Designing a minibinder for a Streptomyces NTF2 family protein

The target is a nuclear transport factor 2 (NTF2) family protein from Streptomyces, or possibly one domain of it. The site is a face of β-strands with neighboring loops, offering hydrophobic, polar and charged groups.

Target sequence: MEEDGRSAPPEWVIEFFREIDTLEFGPGFASFTDETEMHCGAGLVLGVEAIKAAFAQFAGPLETSHKVIEYWDHGRVKFLRGEAVMSMTNRPGAVVTMPFMHLYTMSDSDATKVRTIRVTAGPLQLENFVDNVATALAAVC

Starting binder, 85 residues: MSLPTLIDKLFRINDLLYNLGNPEAAKVIFAAIEAIASGEVEPIEIEIETNDGKIFTLTISADEDDEELEEELEELIEYLEELEQ

Every structure and outcome here is a computational prediction, and none comes from an assay.

The binder meets the site with two helices. Initially, helix 1 lies along target L103, R118 and T120, while helix 2 reaches target W72, R81 and P99. Each design is made from the best design so far and compared with it. All edits are to the binder.

What happens with L3A and I7D in helix 1?

Result: Predicted affinity is lower, and the edits are dropped. Binder L3 only grazes target H74, while I7 rests against target L103. The variant cannot be placed reliably, so its contacts are unknown. A charge beside leucine is plausibly costly, but the two edits are not separated.

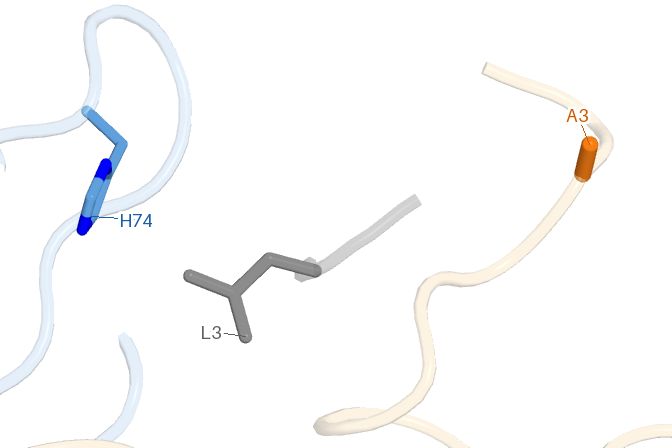
L3A near target H74, with the variant laid onto the earlier pose; in close-ups the old side chain is gray, the new one orange and target residues blue. Here and below, any dashes link polar atoms that lie close in one sampled model; the text counts only contacts that most of the models share.

How does the binder fare with I7L and D15K, also in helix 1?

Result: It is less likely to bind, by the model, and the starting design stays. Binder I7 touches target L103, and D15 touches target G41 and forms a salt bridge with R118. Lysine would turn that attraction into repulsion, though this is an inference, since the variant's position is uncertain.

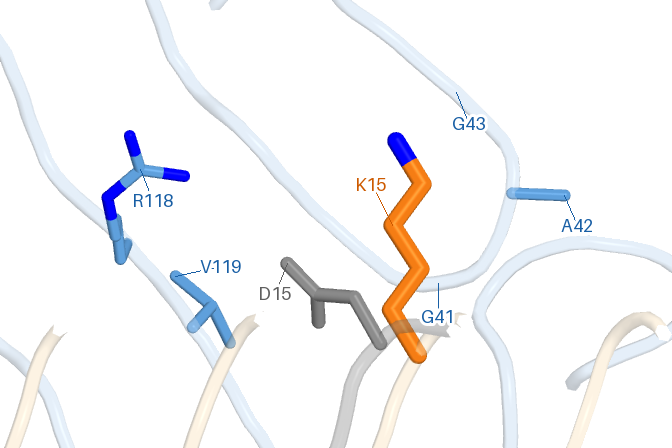
D15K near target G41, R118 and V119.

What does F11M do in the middle of helix 1?

Result: Predicted binding is stronger, and this becomes the best design so far. Binder F11 contacts target M101, H102, L103, R118 and T120. Methionine keeps all of these and adds F79, although binder F30 loses target F100. A flexible hydrophobic chain may fit this surface better than a rigid ring.

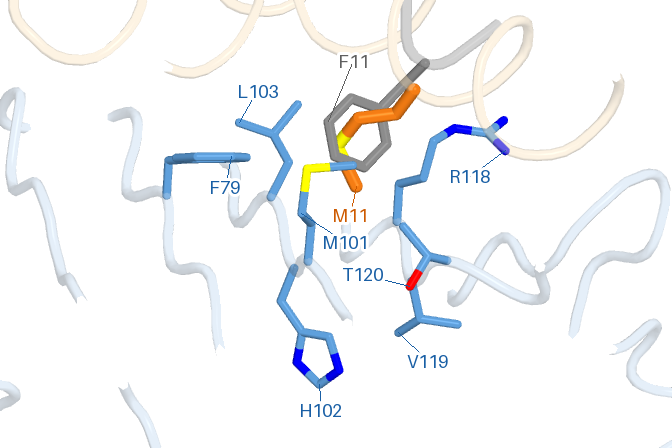
F11M among target F79, M101, L103, R118 and T120.

What follows from R12W in helix 1 with I33L in helix 2?

Result: The pair gives a predicted loss and is not kept. Binder R12 lies against the like-charged target R118, and tryptophan keeps the contact without the repulsion. Binder I33 touches target F79 and M101, but leucine reaches only M101. Losing F79 may outweigh any electrostatic relief.

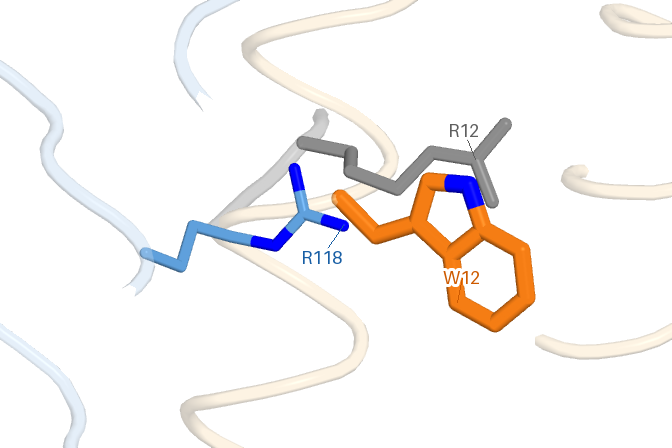
R12W beside target R118.

How do R12A and N14S in helix 1 combine with A37E in helix 2?

Result: Predicted affinity is far lower, and all three are discarded. Binder R12 lies against target R118, N14 skims M101 and T120, and A37 nestles against W72 and F79. The model finds no dependable arrangement for the variant. Pressing glutamate onto aromatic rings is a plausible cause, though it is not isolated.

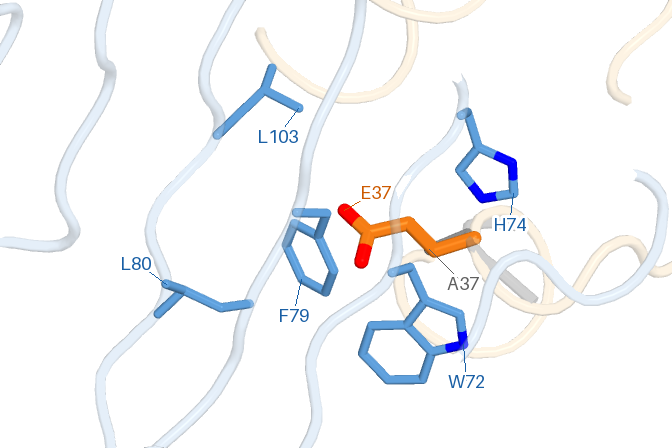
A37E near target W72 and F79, with the variant laid onto the earlier pose.

What is the effect of D8F and N14W, two aromatic edits in helix 1?

Result: Predicted binding is weaker, so the F11M design stands. Binder D8 touches target L103 and forms a salt bridge with R118, whereas phenylalanine simply leans on R118. Tryptophan replaces the faint contacts of N14 with packing against target P99 and M101. That added surface apparently does not repay what the pair gives up.

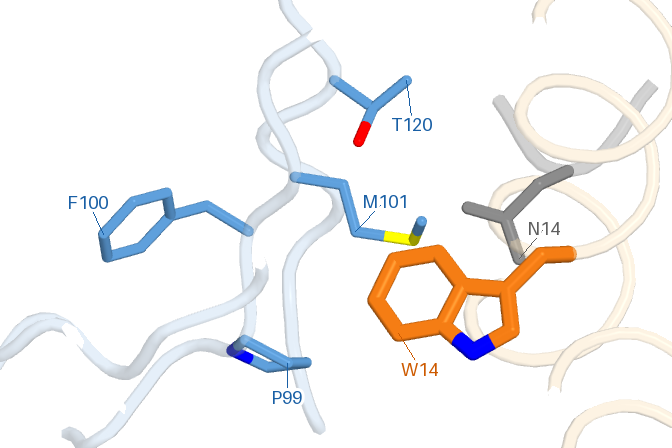
N14W near target P99, M101 and T120.

What does the charge reversal E84K do in helix 3?

Result: Predicted affinity is about the same, and the edit is not carried forward. Neither side chain holds a lasting contact with the target, which probably explains why the charge matters so little.

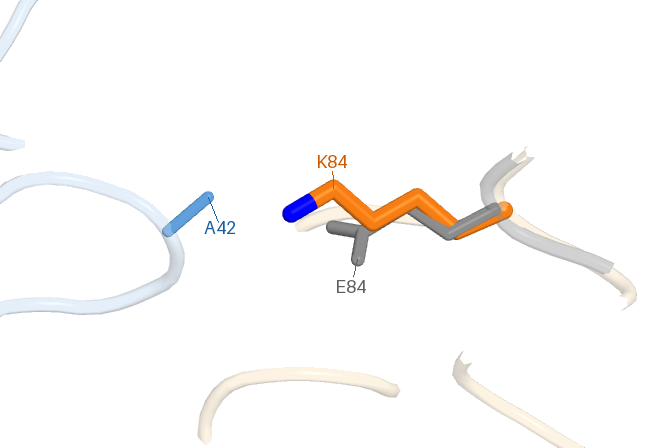
E84K and target A42, with the old binder laid onto the new pose.

What happens with M11S in helix 1?

Result: This is a predicted loss, and methionine stays. Binder M11 spans target F79, M101, H102, L103, R118 and T120, while serine only brushes the last two. Binder F30 gains T120, but a short polar side chain seems unable to cover the hydrophobic patch that methionine and phenylalanine reach.

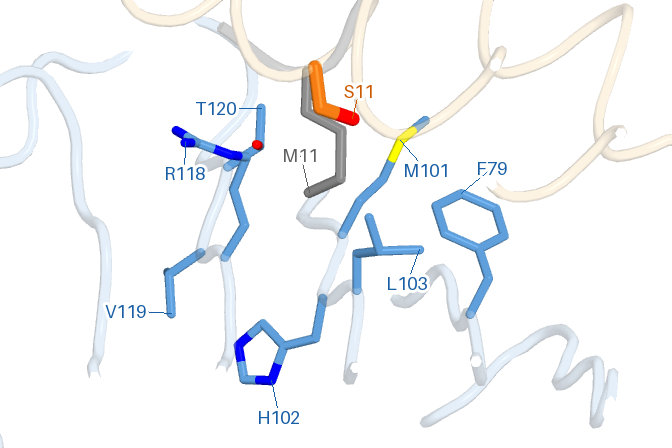
M11S among target F79, M101, L103, R118 and T120.

How does the model respond to I7V and N14H in helix 1?

Result: It rates the design less likely to bind, and neither edit is kept. Binder I7 touches target F79 and L103, but the shorter valine retains only F79. Histidine sits more firmly against target T120 than N14 does, yet binder M11 loses F79. Thinner hydrophobic packing is a likely explanation.

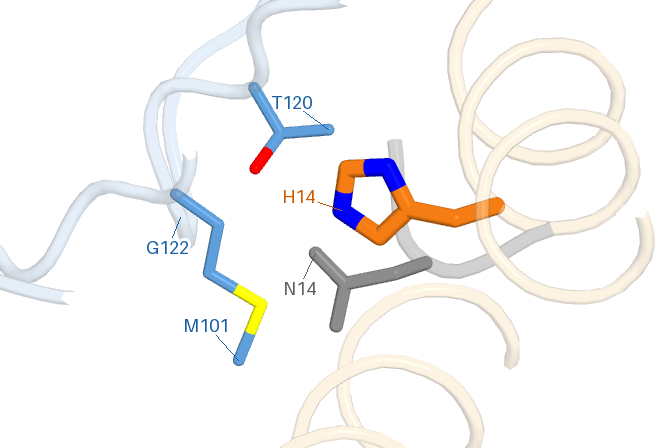
N14H near target M101, T120 and G122.

What comes of D8N and N19E in helix 1 with E34D in helix 2?

Result: Predicted affinity is lower, and the edits are set aside. At binder position 8, a salt bridge to target R118 becomes a hydrogen bond, and the L103 contact disappears. N19 hardly meets target Q125, whereas E19 touches G41, accepts a hydrogen bond from the A42 backbone and bonds to Q125 through its own backbone. Binder R12 also gains a bond to the G41 backbone. D34 keeps the salt bridge that E34 makes with target R81. However, E19 lies near target E127 and D34 near target E70, and these like charges may offset the new bonds.

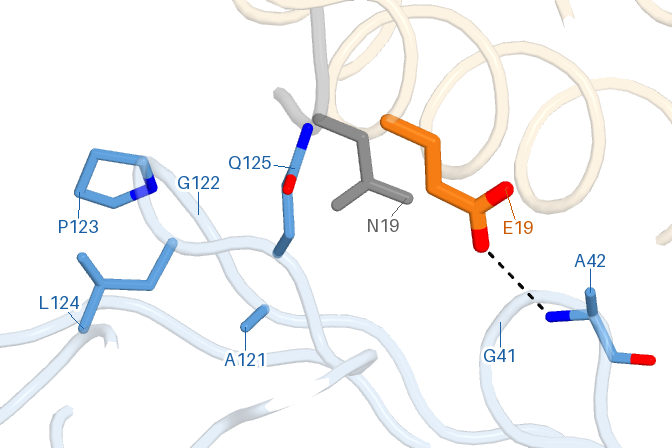
N19E near target G41, A42 and Q125.

What about D8E and D15N in helix 1 with E24D in helix 2?

Result: Predicted affinity is higher, making this the best design so far. Binder E8 keeps target L103 but loses the R118 salt bridge. D15, which by now touches only target G41, gives way to an asparagine that also lies against R118 and hydrogen bonds to it and to the V119 backbone. Position 24 stays clear of the target. Elsewhere, binder L3 gains target W72, Y18 gains packing with Q125, and N14 bonds to T120. An amide can both donate and accept hydrogen bonds, which may suit position 15, but no edit can be credited alone.

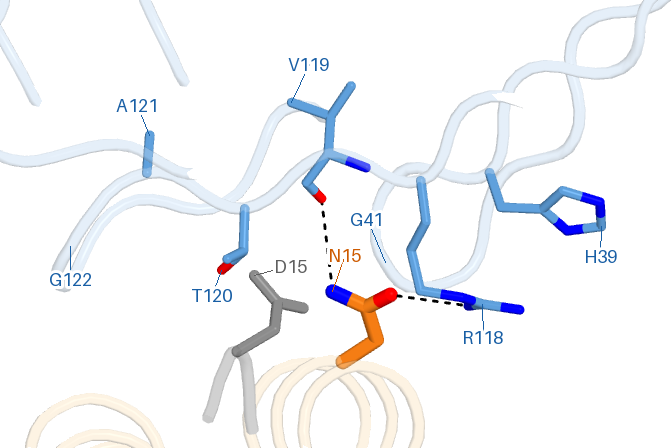
D15N near target G41, R118 and V119.

How do I33F and E34L in helix 2 affect the design?

Result: They bring a large predicted loss and are dropped. Binder I33 touches target F79 and M101, but phenylalanine keeps only M101. Position 34 shifts from target M101 to R81, whose charge leucine cannot complement. Binder M11 trades F79 for T120, L3 loses W72, and N15 no longer lies against R118, suggesting that both helices sit differently.

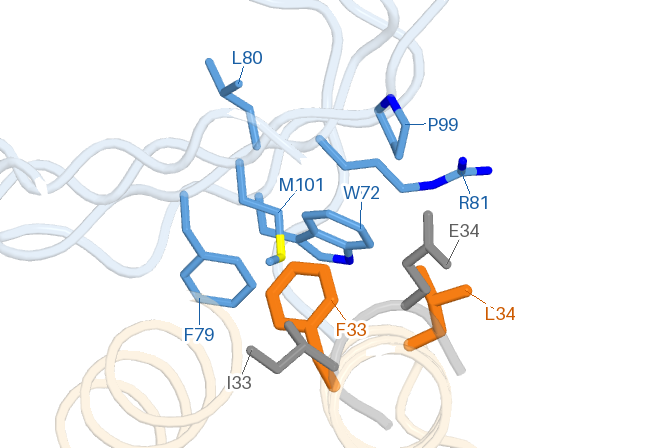
I33F and E34L near target F79, R81 and M101.

What happens with N19G in helix 1 and A37T in helix 2?

Result: The pair is a predicted gain and becomes the best design so far. Binder N19 rests on target A42, while glycine only skims G41, A42 and E127. Threonine keeps the F79 contact of A37 and its backbone hydrogen bond to target R6, but loses W72. Binder Y18 also loses a backbone bond to Q125. These contact changes do not explain the gain.

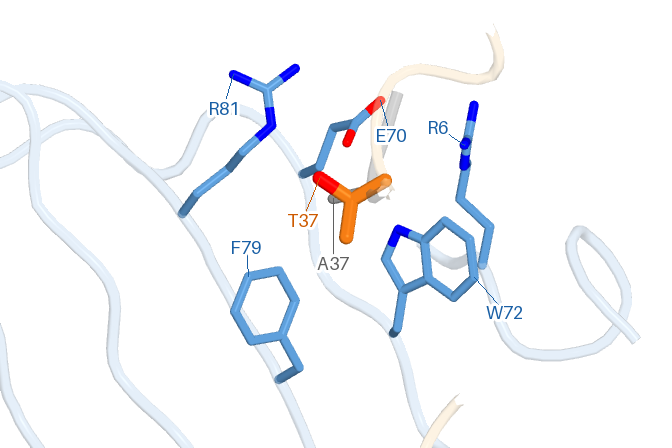
A37T near target R6, W72 and F79.

What does T37A do alone, with G19 still in place?

Result: Predicted binding is weaker, so threonine stays. Alanine keeps target F79 and regains W72, but lacks the backbone bond to R6. Binder Y18 and F30 both lose their contacts with target A121. This isolates a benefit of T37, perhaps through how it seats the helices, since alanine made the R6 bond in an earlier design.

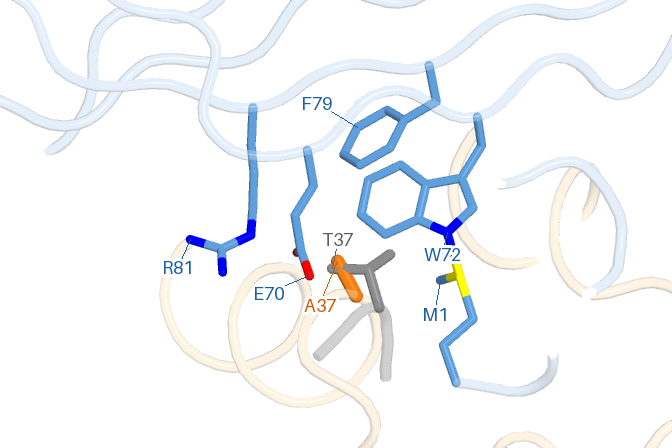
T37A near target W72, F79 and R81.

What follows from F30Q and S38T in helix 2 with A62I in a loop?

Result: The design is far less likely to bind, by the model, and is discarded. Binder F30 covers target P99, F100, M101, T120, A121 and G122, whereas glutamine just grazes P99 and G122. Position 38 stays marginal, near target E70 and R81, and position 62 makes no persistent contact. Binder Y18 gains G122 but loses its A121 bond, and N14 loses T120. Removing the ring is the likeliest cause, though it is not tested alone.

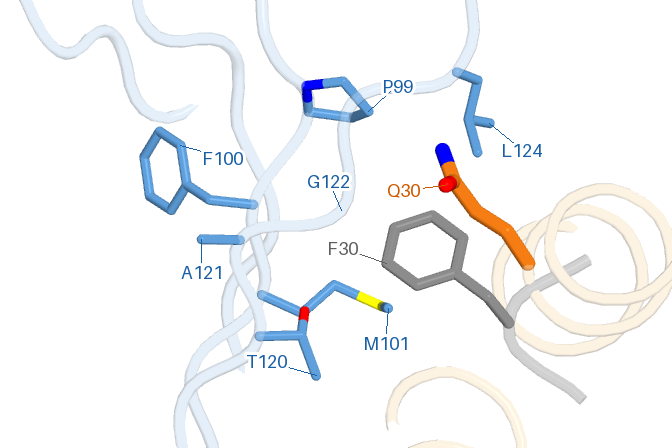
F30Q near target P99, M101, T120 and G122.

How do M11T and Y18A in helix 1 fare with F30W in helix 2?

Result: Predicted affinity is much lower, and none is kept. Threonine reaches only target R118 and T120, leaving the hydrophobic patch under binder M11. Binder Y18 touches target Q125 and bonds to the A121 backbone, while alanine meets only P123. Tryptophan retains much of the F30 footprint but loses T120 and A121. Binder L3 and N14 lose contacts too, and new ones from binder G19 and A26 apparently cannot compensate.

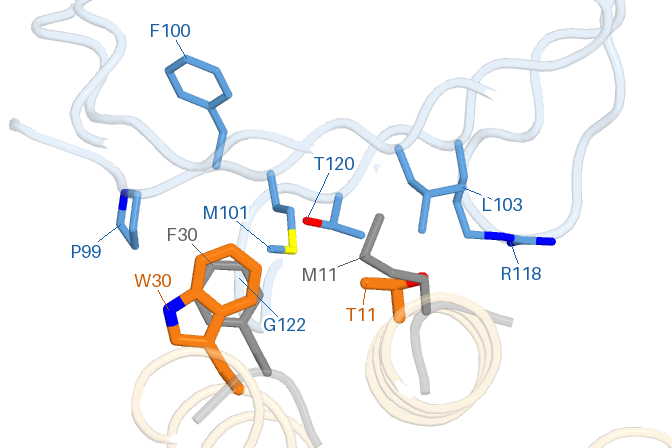
F30W and M11T near target P99, M101, R118 and T120.

What does T37A in helix 2 do alongside V41T in a loop?

Result: Predicted binding weakens, and both edits are dropped. Alanine keeps target F79 without the R6 bond, and binder Y18 and F30 again lose target A121. Position 41 stays off the interface with either side chain, so the loss probably comes from T37A, as it does when that edit stands alone.

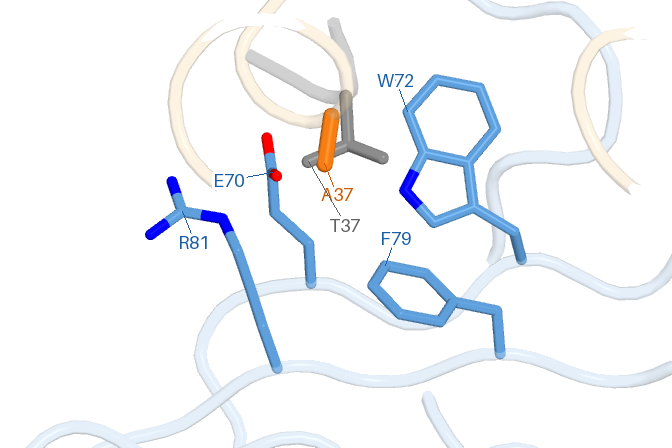
T37A near target E70, W72, F79 and R81.

The best design overall carries D8E, F11M, D15N, N19G, E24D and A37T. Its predicted binding is far stronger than that of the starting design, and its interface is modelled with confidence.

Final binder: MSLPTLIEKLMRINNLLYGLGNPDAAKVIFAAIEAITSGEVEPIEIEIETNDGKIFTLTISADEDDEELEEELEELIEYLEELEQ

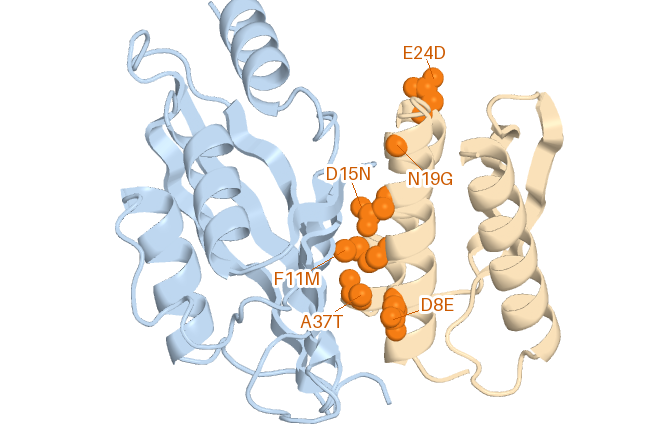
The whole final complex, with the target pale blue, the binder pale orange and side chains that differ from the start as orange spheres.

The predictions favor hydrophobic cover for target F79, M101 and L103, supplied by binder I7, M11 and I33, with phenylalanine at binder position 30 spanning the stretches around target P99 and T120. Beside this core they favor polar partners: binder N14 for target T120, N15 for R118 and the V119 backbone, and Y18 for the A121 backbone. Methionine at 11 and threonine at 37, both against target F79, have the clearest support, because single edits test them.

The predictions disfavor small polar side chains at binder position 11. With less certainty, since those edits come in groups, they also argue against glutamine at 30, leucine or phenylalanine at 33, acids at 7 or 37, lysine at 15, and acids placed close to target E70 or E127.